The target is Cupin, from Burkholderiaceae.

Target sequence: MHENEDGNETVDVNTYTSGDKAFQTGVFKSGPVREEIRSAPGYPYTELLVFLSGGAKFTSSDGNVVDAGPGDAVTLPKGWTGVFESSGYTKLYAVYDPEAPLHIGQ

Starting binder sequence: SNLGDNIDFEEEMKYLENITDIEEARKYLEELIKVIEKRYDVDSPVVKAVIAMAEQVLKQNDLNKIKGFAIILLDFLQVGGEGLKKQ

All structures and binding outcomes described here come from prediction rather than measurement.

## Round 1

Applied to the starting binder, D5E, E30K, V50L and I71E are together predicted to benefit binding, and the result becomes the working design. In helix 4, Ile71 only grazes the target, whereas Glu71 packs against target Val11 and forms a salt bridge with Lys29. In helix 3, Val50 rests on target Leu52, while Leu50 lightly brushes Val27, Leu52 and Leu92. Binder positions 5 and 30 make no lasting contact in either form. The new charge pair is a plausible source of the gain, but its effect is not isolated.

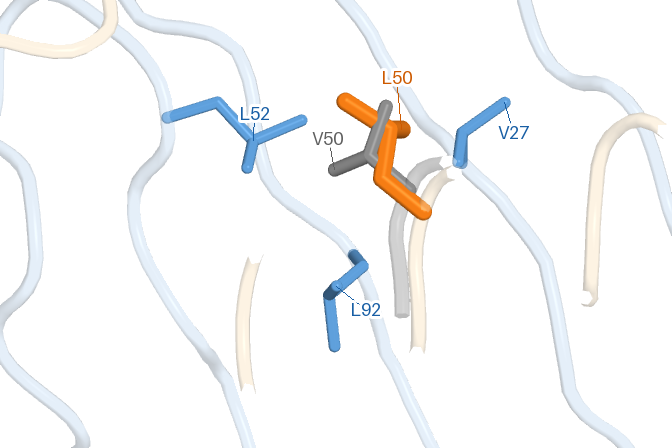
V50L beside target Val27, Leu52 and Leu92, with the old side chain in gray, the new one in orange and target residues in blue. Dashes in these pictures mark polar contacts in a single prediction; the text follows the consensus of the predictions, so the two can differ.

## Round 2

Compared with the working design, A49I with K65Y is predicted to reduce affinity sharply, and both are discarded. Beforehand, Ala49 in helix 3 just reaches target Leu92, and Lys65 in helix 4 packs on target Val13 and hydrogen-bonds to the Asn14 backbone. The variant has no reliably placed complex, so its contacts cannot be read. Crowding by either bulkier residue, or loss of the lysine's bond, could be responsible.

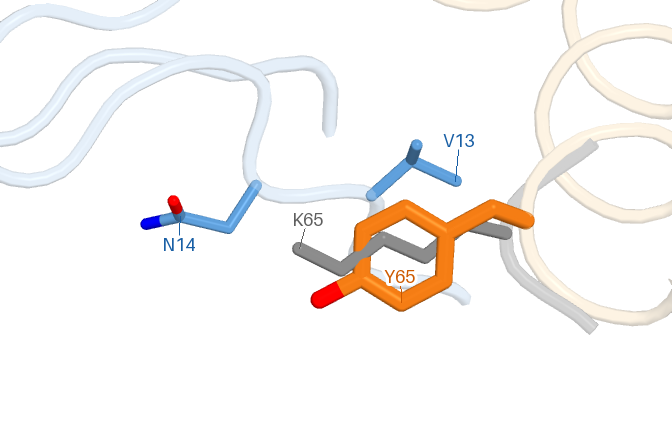
K65Y with target Val13 and Asn14.

## Round 3

The combination of M53F, F69L, D75G and V79S seems to hurt predicted binding badly and is not kept. Phe53 covers the same target patch as Met53, spanning Thr15, Thr25, Gly26, Val27 and Leu92. Leu69 retains target Val13 and Val27 but not Thr15, and Ser79 loses the valine's faint touch on target Ser53. Gly75 gives up the aspartate's hydrogen bonds to target Ser53 and Thr90. That polar loss may matter most, and glycine could also loosen helix 4.

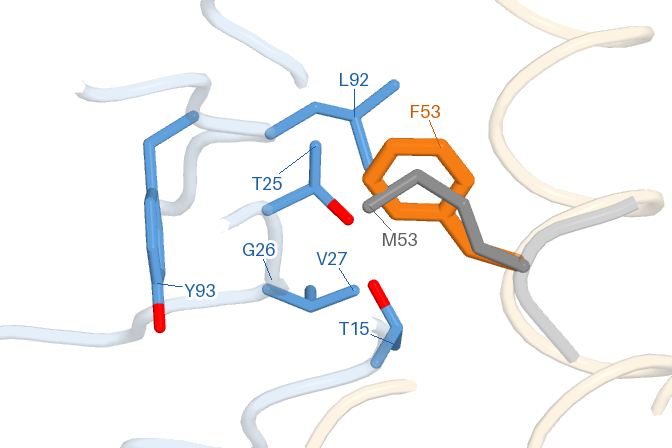
M53F with target Thr15, Thr25, Gly26, Val27, Leu92 and Tyr93.

## Round 4

Think of G83S as a predicted upgrade to binding, and it joins the working design. Gly83, in the loop after helix 4, has no stable contact, whereas the serine hydrogen-bonds to the backbone of target Pro70. Binder Leu50 also settles onto target Leu52 and Leu92, although Asp75 loses its bond to target Ser53. A small hydroxyl side chain probably helps secure this loop without crowding it.

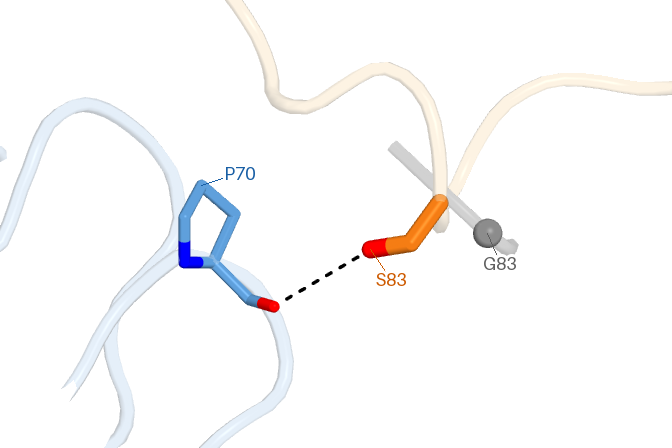
G83S with target Pro70.

## Round 5

In this binder, V57L, N64Y, S83L and L84Q are predicted to be strongly detrimental, and the set is dropped. Leu57 in helix 3 adds target Val13 to the valine's contact with Thr15, while Tyr64 loses the asparagine's marginal contact with target Met1. In the loop, Leu83 packs on target Pro70 instead of hydrogen-bonding to it, and Gln84 abandons the leucine's packing on target Leu52. The backbone bond from binder Gly81 to that residue also disappears, suggesting that the loop has lost its hold.

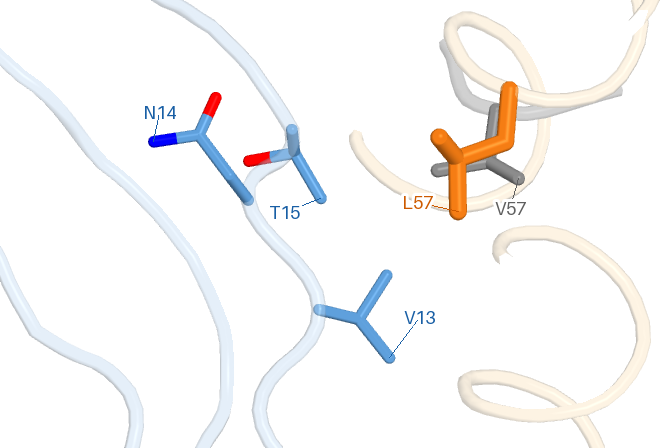
V57L with target Val13, Asn14 and Thr15.

## Round 6

Relative to the working design, V46I with M53N is predicted to lower affinity, so neither is retained. Ile46 in helix 3 keeps the contact with target Val50 and adds Gly71. Asn53 hydrogen-bonds to target Thr15 and still meets Leu92, but no longer covers Thr25, Gly26 or Val27. A short polar side chain is probably a poor substitute for methionine across this broad patch, even with a new bond.

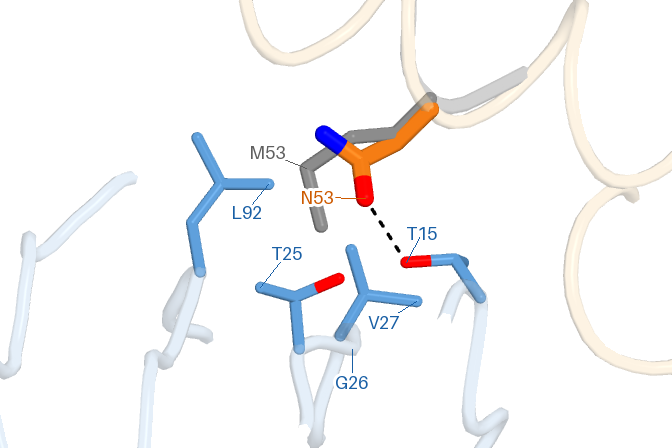
M53N with target Thr15, Thr25, Gly26, Val27 and Leu92.

## Round 7

The paired mutations Q56R and I72V seem to hurt predicted binding and are set aside. Arg56 in helix 3 packs against target Tyr16, which the glutamine only skims. In helix 4, Ile72 spans target Val11, Val27, Lys29 and Thr90, while Val72 reaches only Val27. Removing a methyl group at this central position may cost more than the arginine adds.

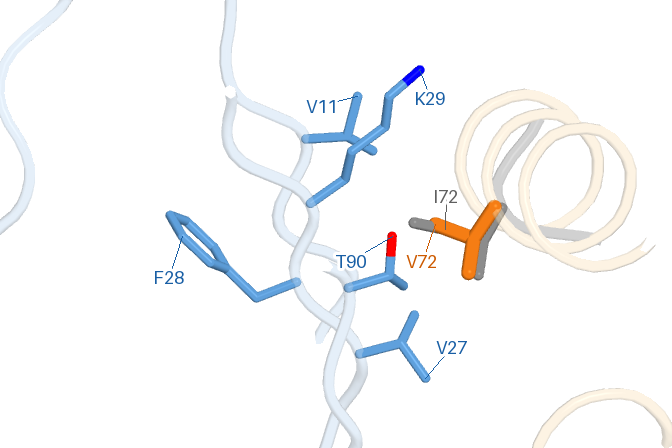
I72V with target Val11, Val27, Phe28, Lys29 and Thr90.

## Round 8

V46L with G68I amounts to a large predicted downgrade, leaving the working design unchanged. Leu46 extends beyond target Val50 to Leu52 and Leu92, and binder Leu50 loses its packing on those same residues. Ile68 in helix 4 presses on target Val13, which glycine merely approaches, while binder Glu71 leaves target Val11. The larger side chains appear to displace existing contacts rather than fill empty space.

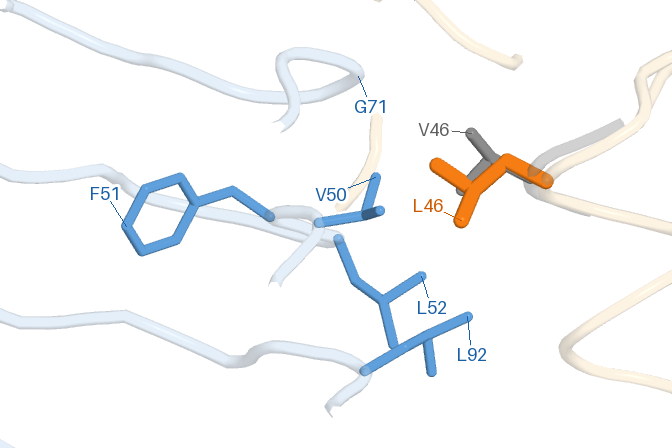
V46L with target Val50, Phe51, Leu52, Gly71 and Leu92.

## Round 9

Applied alone, L84Y is predicted to be highly detrimental to binding and is rejected. Leu84 in the binder loop packs on target Leu52. The tyrosine instead lies against target Pro70 and hydrogen-bonds to the backbones of Phe51 and Gly71, while binder Val46 and Leu50 lose their packing. The new bonds apparently do not compensate for the disrupted hydrophobic cluster around target Leu52.

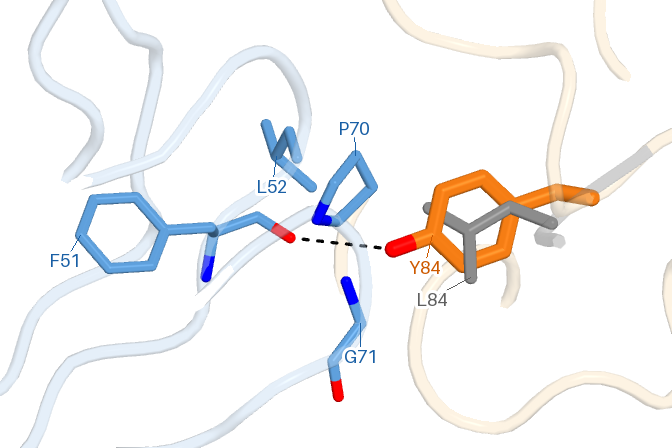
L84Y with target Phe51, Leu52, Pro70 and Gly71.

## Round 10

Against the working design, E71Q with D75K is predicted to weaken affinity severely, and the pair is not adopted. Beforehand, Glu71 packs on target Val11, and Asp75 forms a salt bridge with target Lys29 and a hydrogen bond to Thr90. No dependable binding arrangement emerges for the variant. Charge is a likely explanation, since both acids near the target's lysine are removed and a positive charge is introduced.

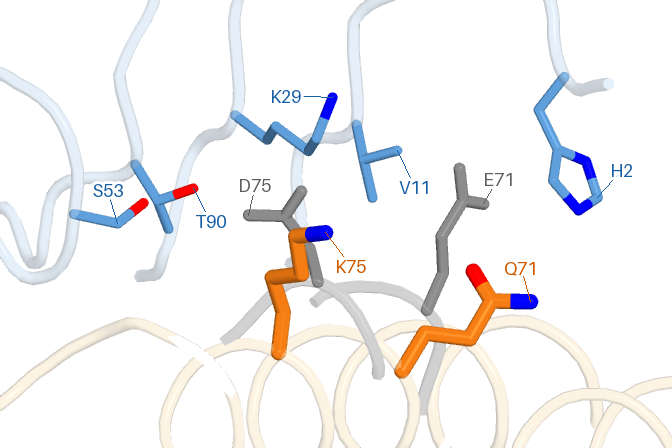
D75K and E71Q with target His2, Val11, Lys29, Ser53 and Thr90.

## Round 11

The G81L mutation seems to do major harm to predicted binding, so the glycine stays. Gly81 in the binder loop makes a backbone-to-backbone hydrogen bond with target Leu52. Leu81 loses it and packs on target Pro70, and the bond from binder Ser83 to Pro70 is lost too. Glycine's small size and flexibility probably allow the close approach that backbone pairing requires.

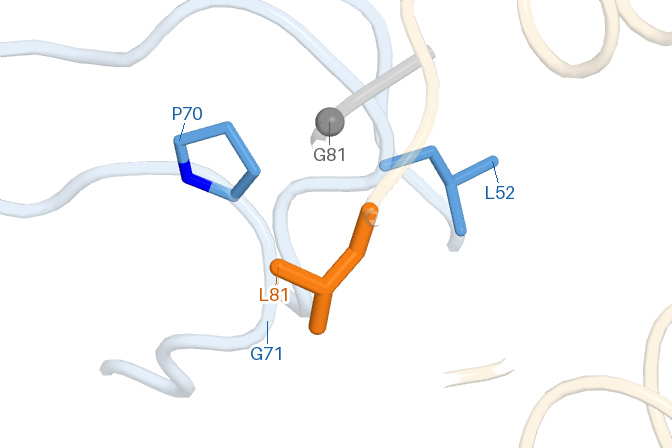
G81L with target Leu52, Pro70 and Gly71.

## Round 12

Think of K65L as a steep downgrade in predicted binding, and it is not carried forward. Lysine packs on target Val13 with its carbon chain and can bond to the Asn14 backbone through its amine. Leucine hardly touches either residue, and binder Leu50, Met53 and Val57 also lose contacts. The site appears to favor a long, flexible side chain with a polar tip.

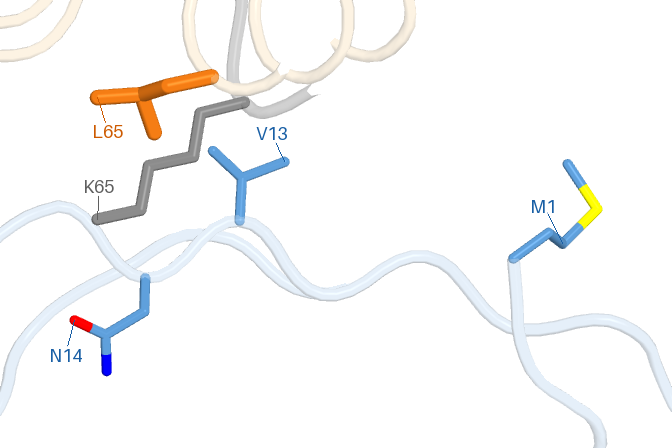
K65L with target Met1, Val13 and Asn14.

## Round 13

Introduced together, M53L, G68M, D75E and L84F are predicted to be very detrimental, and none is kept. Leu53 holds target Thr15 and Leu92 but uncovers Thr25, Gly26 and Val27. Glu75 preserves the salt bridge to target Lys29 but not the bond to Thr90. Met68 gains packing on target Val11 and Val13, and Phe84 spreads from target Leu52 to Pro70 and Gly71, while binder Leu50 and Glu71 lose theirs. Added bulk seems unable to offset these losses, though no single mutation can be blamed.

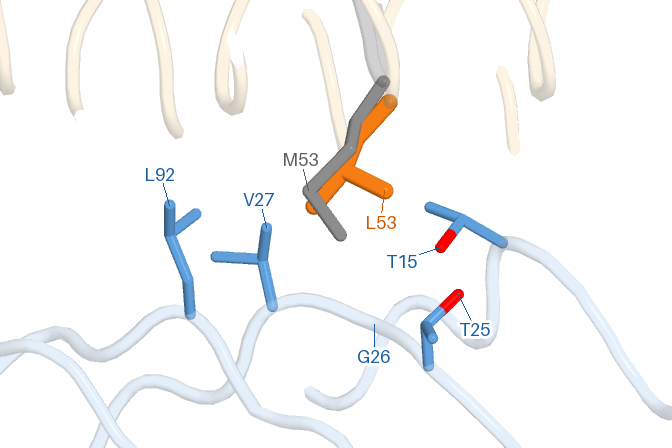
M53L with target Thr15, Thr25, Gly26, Val27 and Leu92.

## Round 14

Compared with the working design, F69M is predicted to roughly preserve affinity, and Phe69 remains in place. Methionine keeps this helix 4 position packed on target Val13 and Val27 but loses Thr15, which suggests that an aromatic ring is not essential. The bonds from binder Asp75 to target Thr90 and from binder Ser83 to target Pro70 also lapse, and the contacts do not explain why this costs so little.

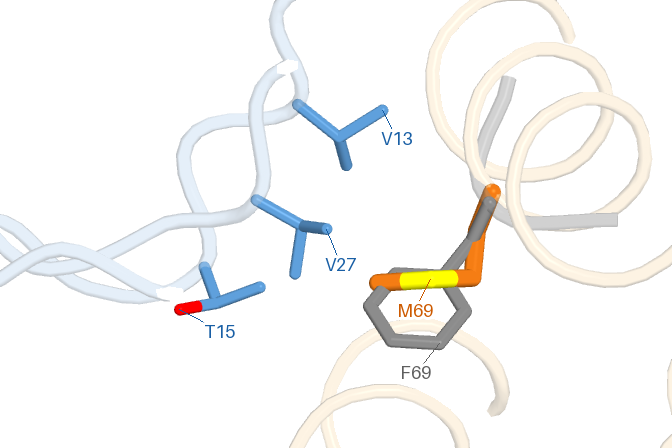
F69M with target Val13, Thr15 and Val27.

## Round 15

N64W with S83F seems to hurt predicted binding, and both are discarded. Trp64 in helix 4 finds no steady partner, where the asparagine grazes target Met1. Phe83 trades the serine's hydrogen bond for packing on target Pro70 and Gly71. Helix 4 gains some contacts, but binder Val46 leaves target Val50 and binder Leu50 leaves target Leu92. A large ring in the loop may push helix 3 out of position.

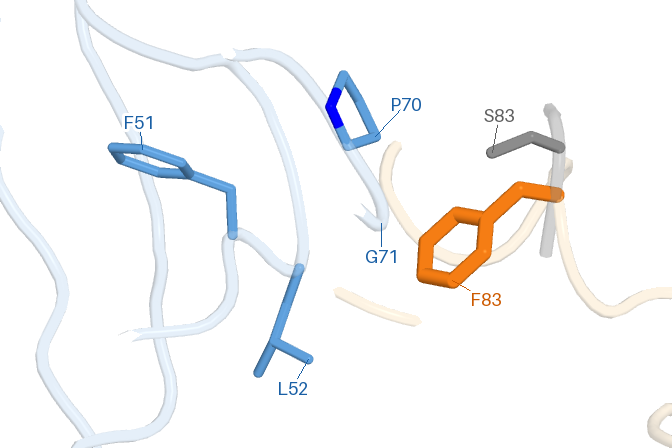
S83F with target Phe51, Leu52, Pro70 and Gly71.

## Round 16

V46W with G80Q represents a major predicted downgrade and is dropped. Despite its size, Trp46 only brushes target Val50 and Leu92, whereas the valine packs on Val50. Gln80 in the binder loop, like the glycine, makes only glancing contacts. Binder Leu50 again comes off target Leu52 and Leu92, consistent with too little room for tryptophan, although the glutamine may contribute.

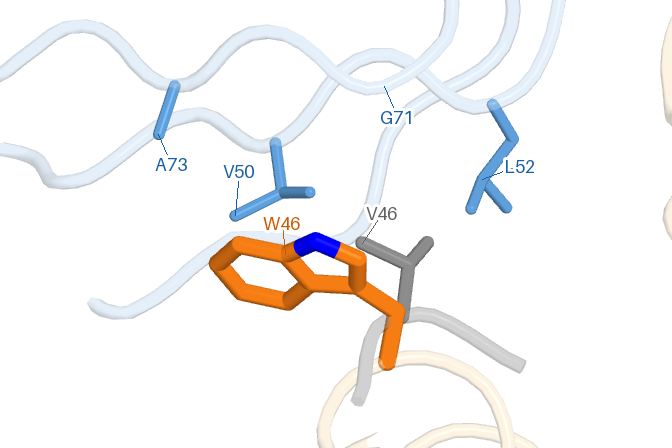
V46W with target Val50, Leu52, Gly71 and Ala73.

## Round 17

On its own, F69D is predicted to be strongly detrimental to binding and is not retained. Aspartate keeps target Val13 but loses Thr15 and Val27, and binder Ile72 slips off target Lys29 and Thr90. Given that methionine is tolerated here, the likely problem is a short, charged group on a surface suited to hydrophobic cover.

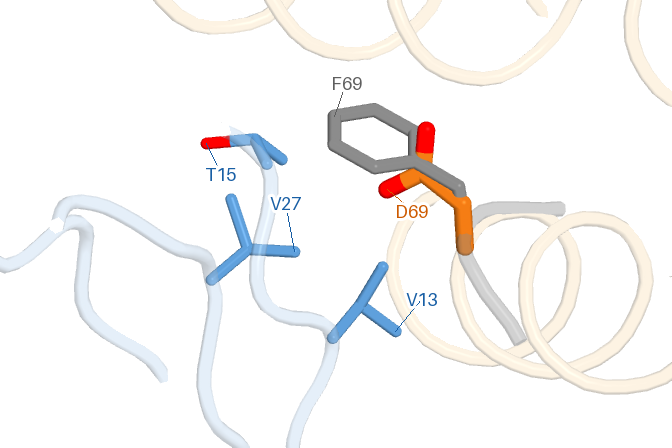
F69D with target Val13, Thr15 and Val27.

## Round 18

Relative to the working design, Y40F with V79N is predicted to enhance affinity, and both are carried forward. Binder loop position 40 has no steady target contact with either ring, and Asn79 in helix 4 touches target Ser53 only lightly, as the valine does. Nearby, binder Ile72 gains packing on target Phe28, and Asp75 regains its bond to target Ser53. The benefit may be indirect, since the mutated residues' own contacts do not account for it.

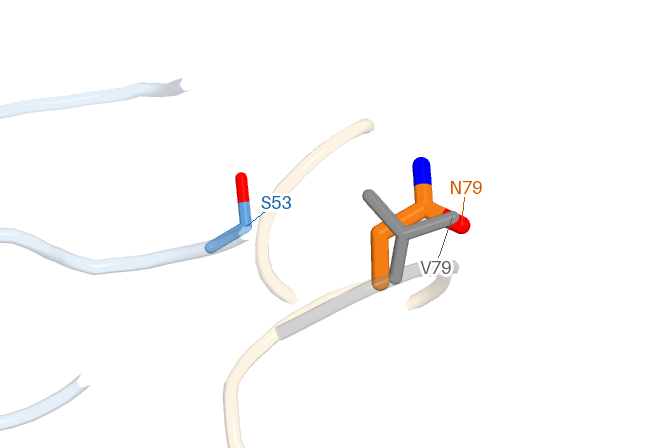
V79N with target Ser53.

## Round 19

The combination of L50V and F69I seems to hurt predicted binding considerably and is rejected. Val50 in the binder keeps the leucine's contacts with target Leu52 and Leu92. Ile69 retains only target Val27, losing Val13 and Thr15. Binder Gln60 also loses a bond to the target Thr15 backbone, and Ile72 leaves target Lys29 and Thr90. Isoleucine may lack the reach of phenylalanine or methionine, though the mutations are not separated.

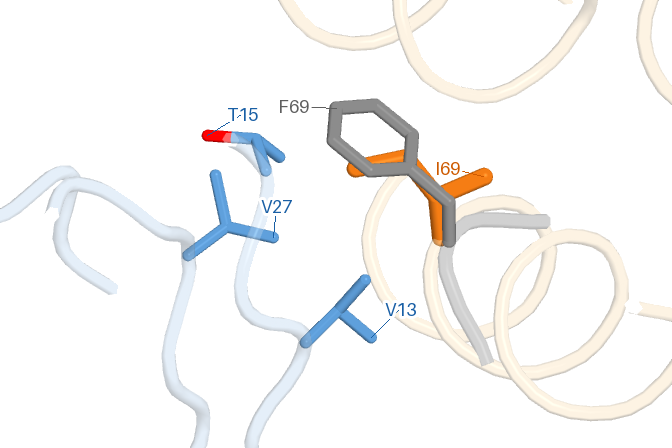
F69I with target Val13, Thr15 and Val27.

## Final design

The best design overall comes from round 18 and carries D5E, E30K, Y40F, V50L, I71E, V79N and G83S. It is predicted to bind far better than the starting binder, with a confidently modelled interface.

Final binder sequence: SNLGENIDFEEEMKYLENITDIEEARKYLKELIKVIEKRFDVDSPVVKALIAMAEQVLKQNDLNKIKGFAEILLDFLQNGGESLKKQ

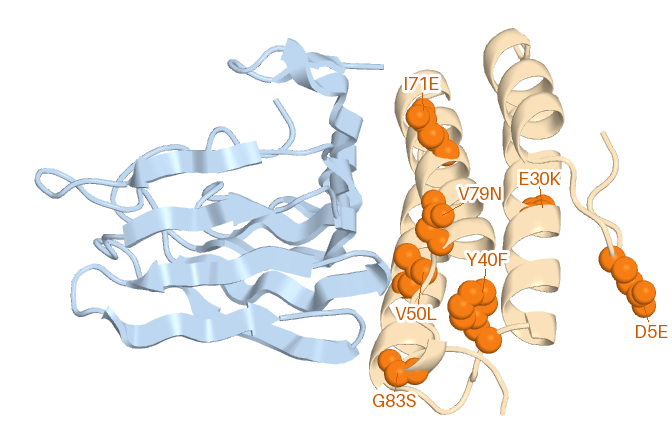
The whole final complex, with the target in pale blue, the binder in pale orange and side chains that differ from the start as orange spheres.

## What the predictions favor

The predictions favor close-fitting hydrophobic side chains across the target's strands. Binder Met53 covers the patch from target Thr15 to Val27 and Leu92, and Ile72 spans target Val11, Val27, Phe28, Lys29 and Thr90. Position 69 suits phenylalanine or methionine, both of which bridge target Val13 and Val27. Binder Val46, Leu50, Phe76 and Leu84 gather around target Val50, Leu52 and Leu92.

Polar contacts frame this core. The favored design keeps the acids Glu71 and Asp75 near target Lys29, with Asp75 also bonding to Ser53 and Thr90. Binder Gln60 and Lys65 bond to the target backbone at Thr15 and Asn14, respectively. In the loop, the predictions favor Gly81 for backbone pairing with target Leu52, and a small polar Ser83 beside target Pro70.

The clearest things to avoid, each tested alone, are leucine at binder position 65 or 81, aspartate at 69 and tyrosine at 84. Combined mutations argue more tentatively against extra bulk at 46, 68 and 83, shorter side chains at 53 and 72, and a positive charge at 75. New contacts are repeatedly accompanied by lower predicted affinity when established ones are lost.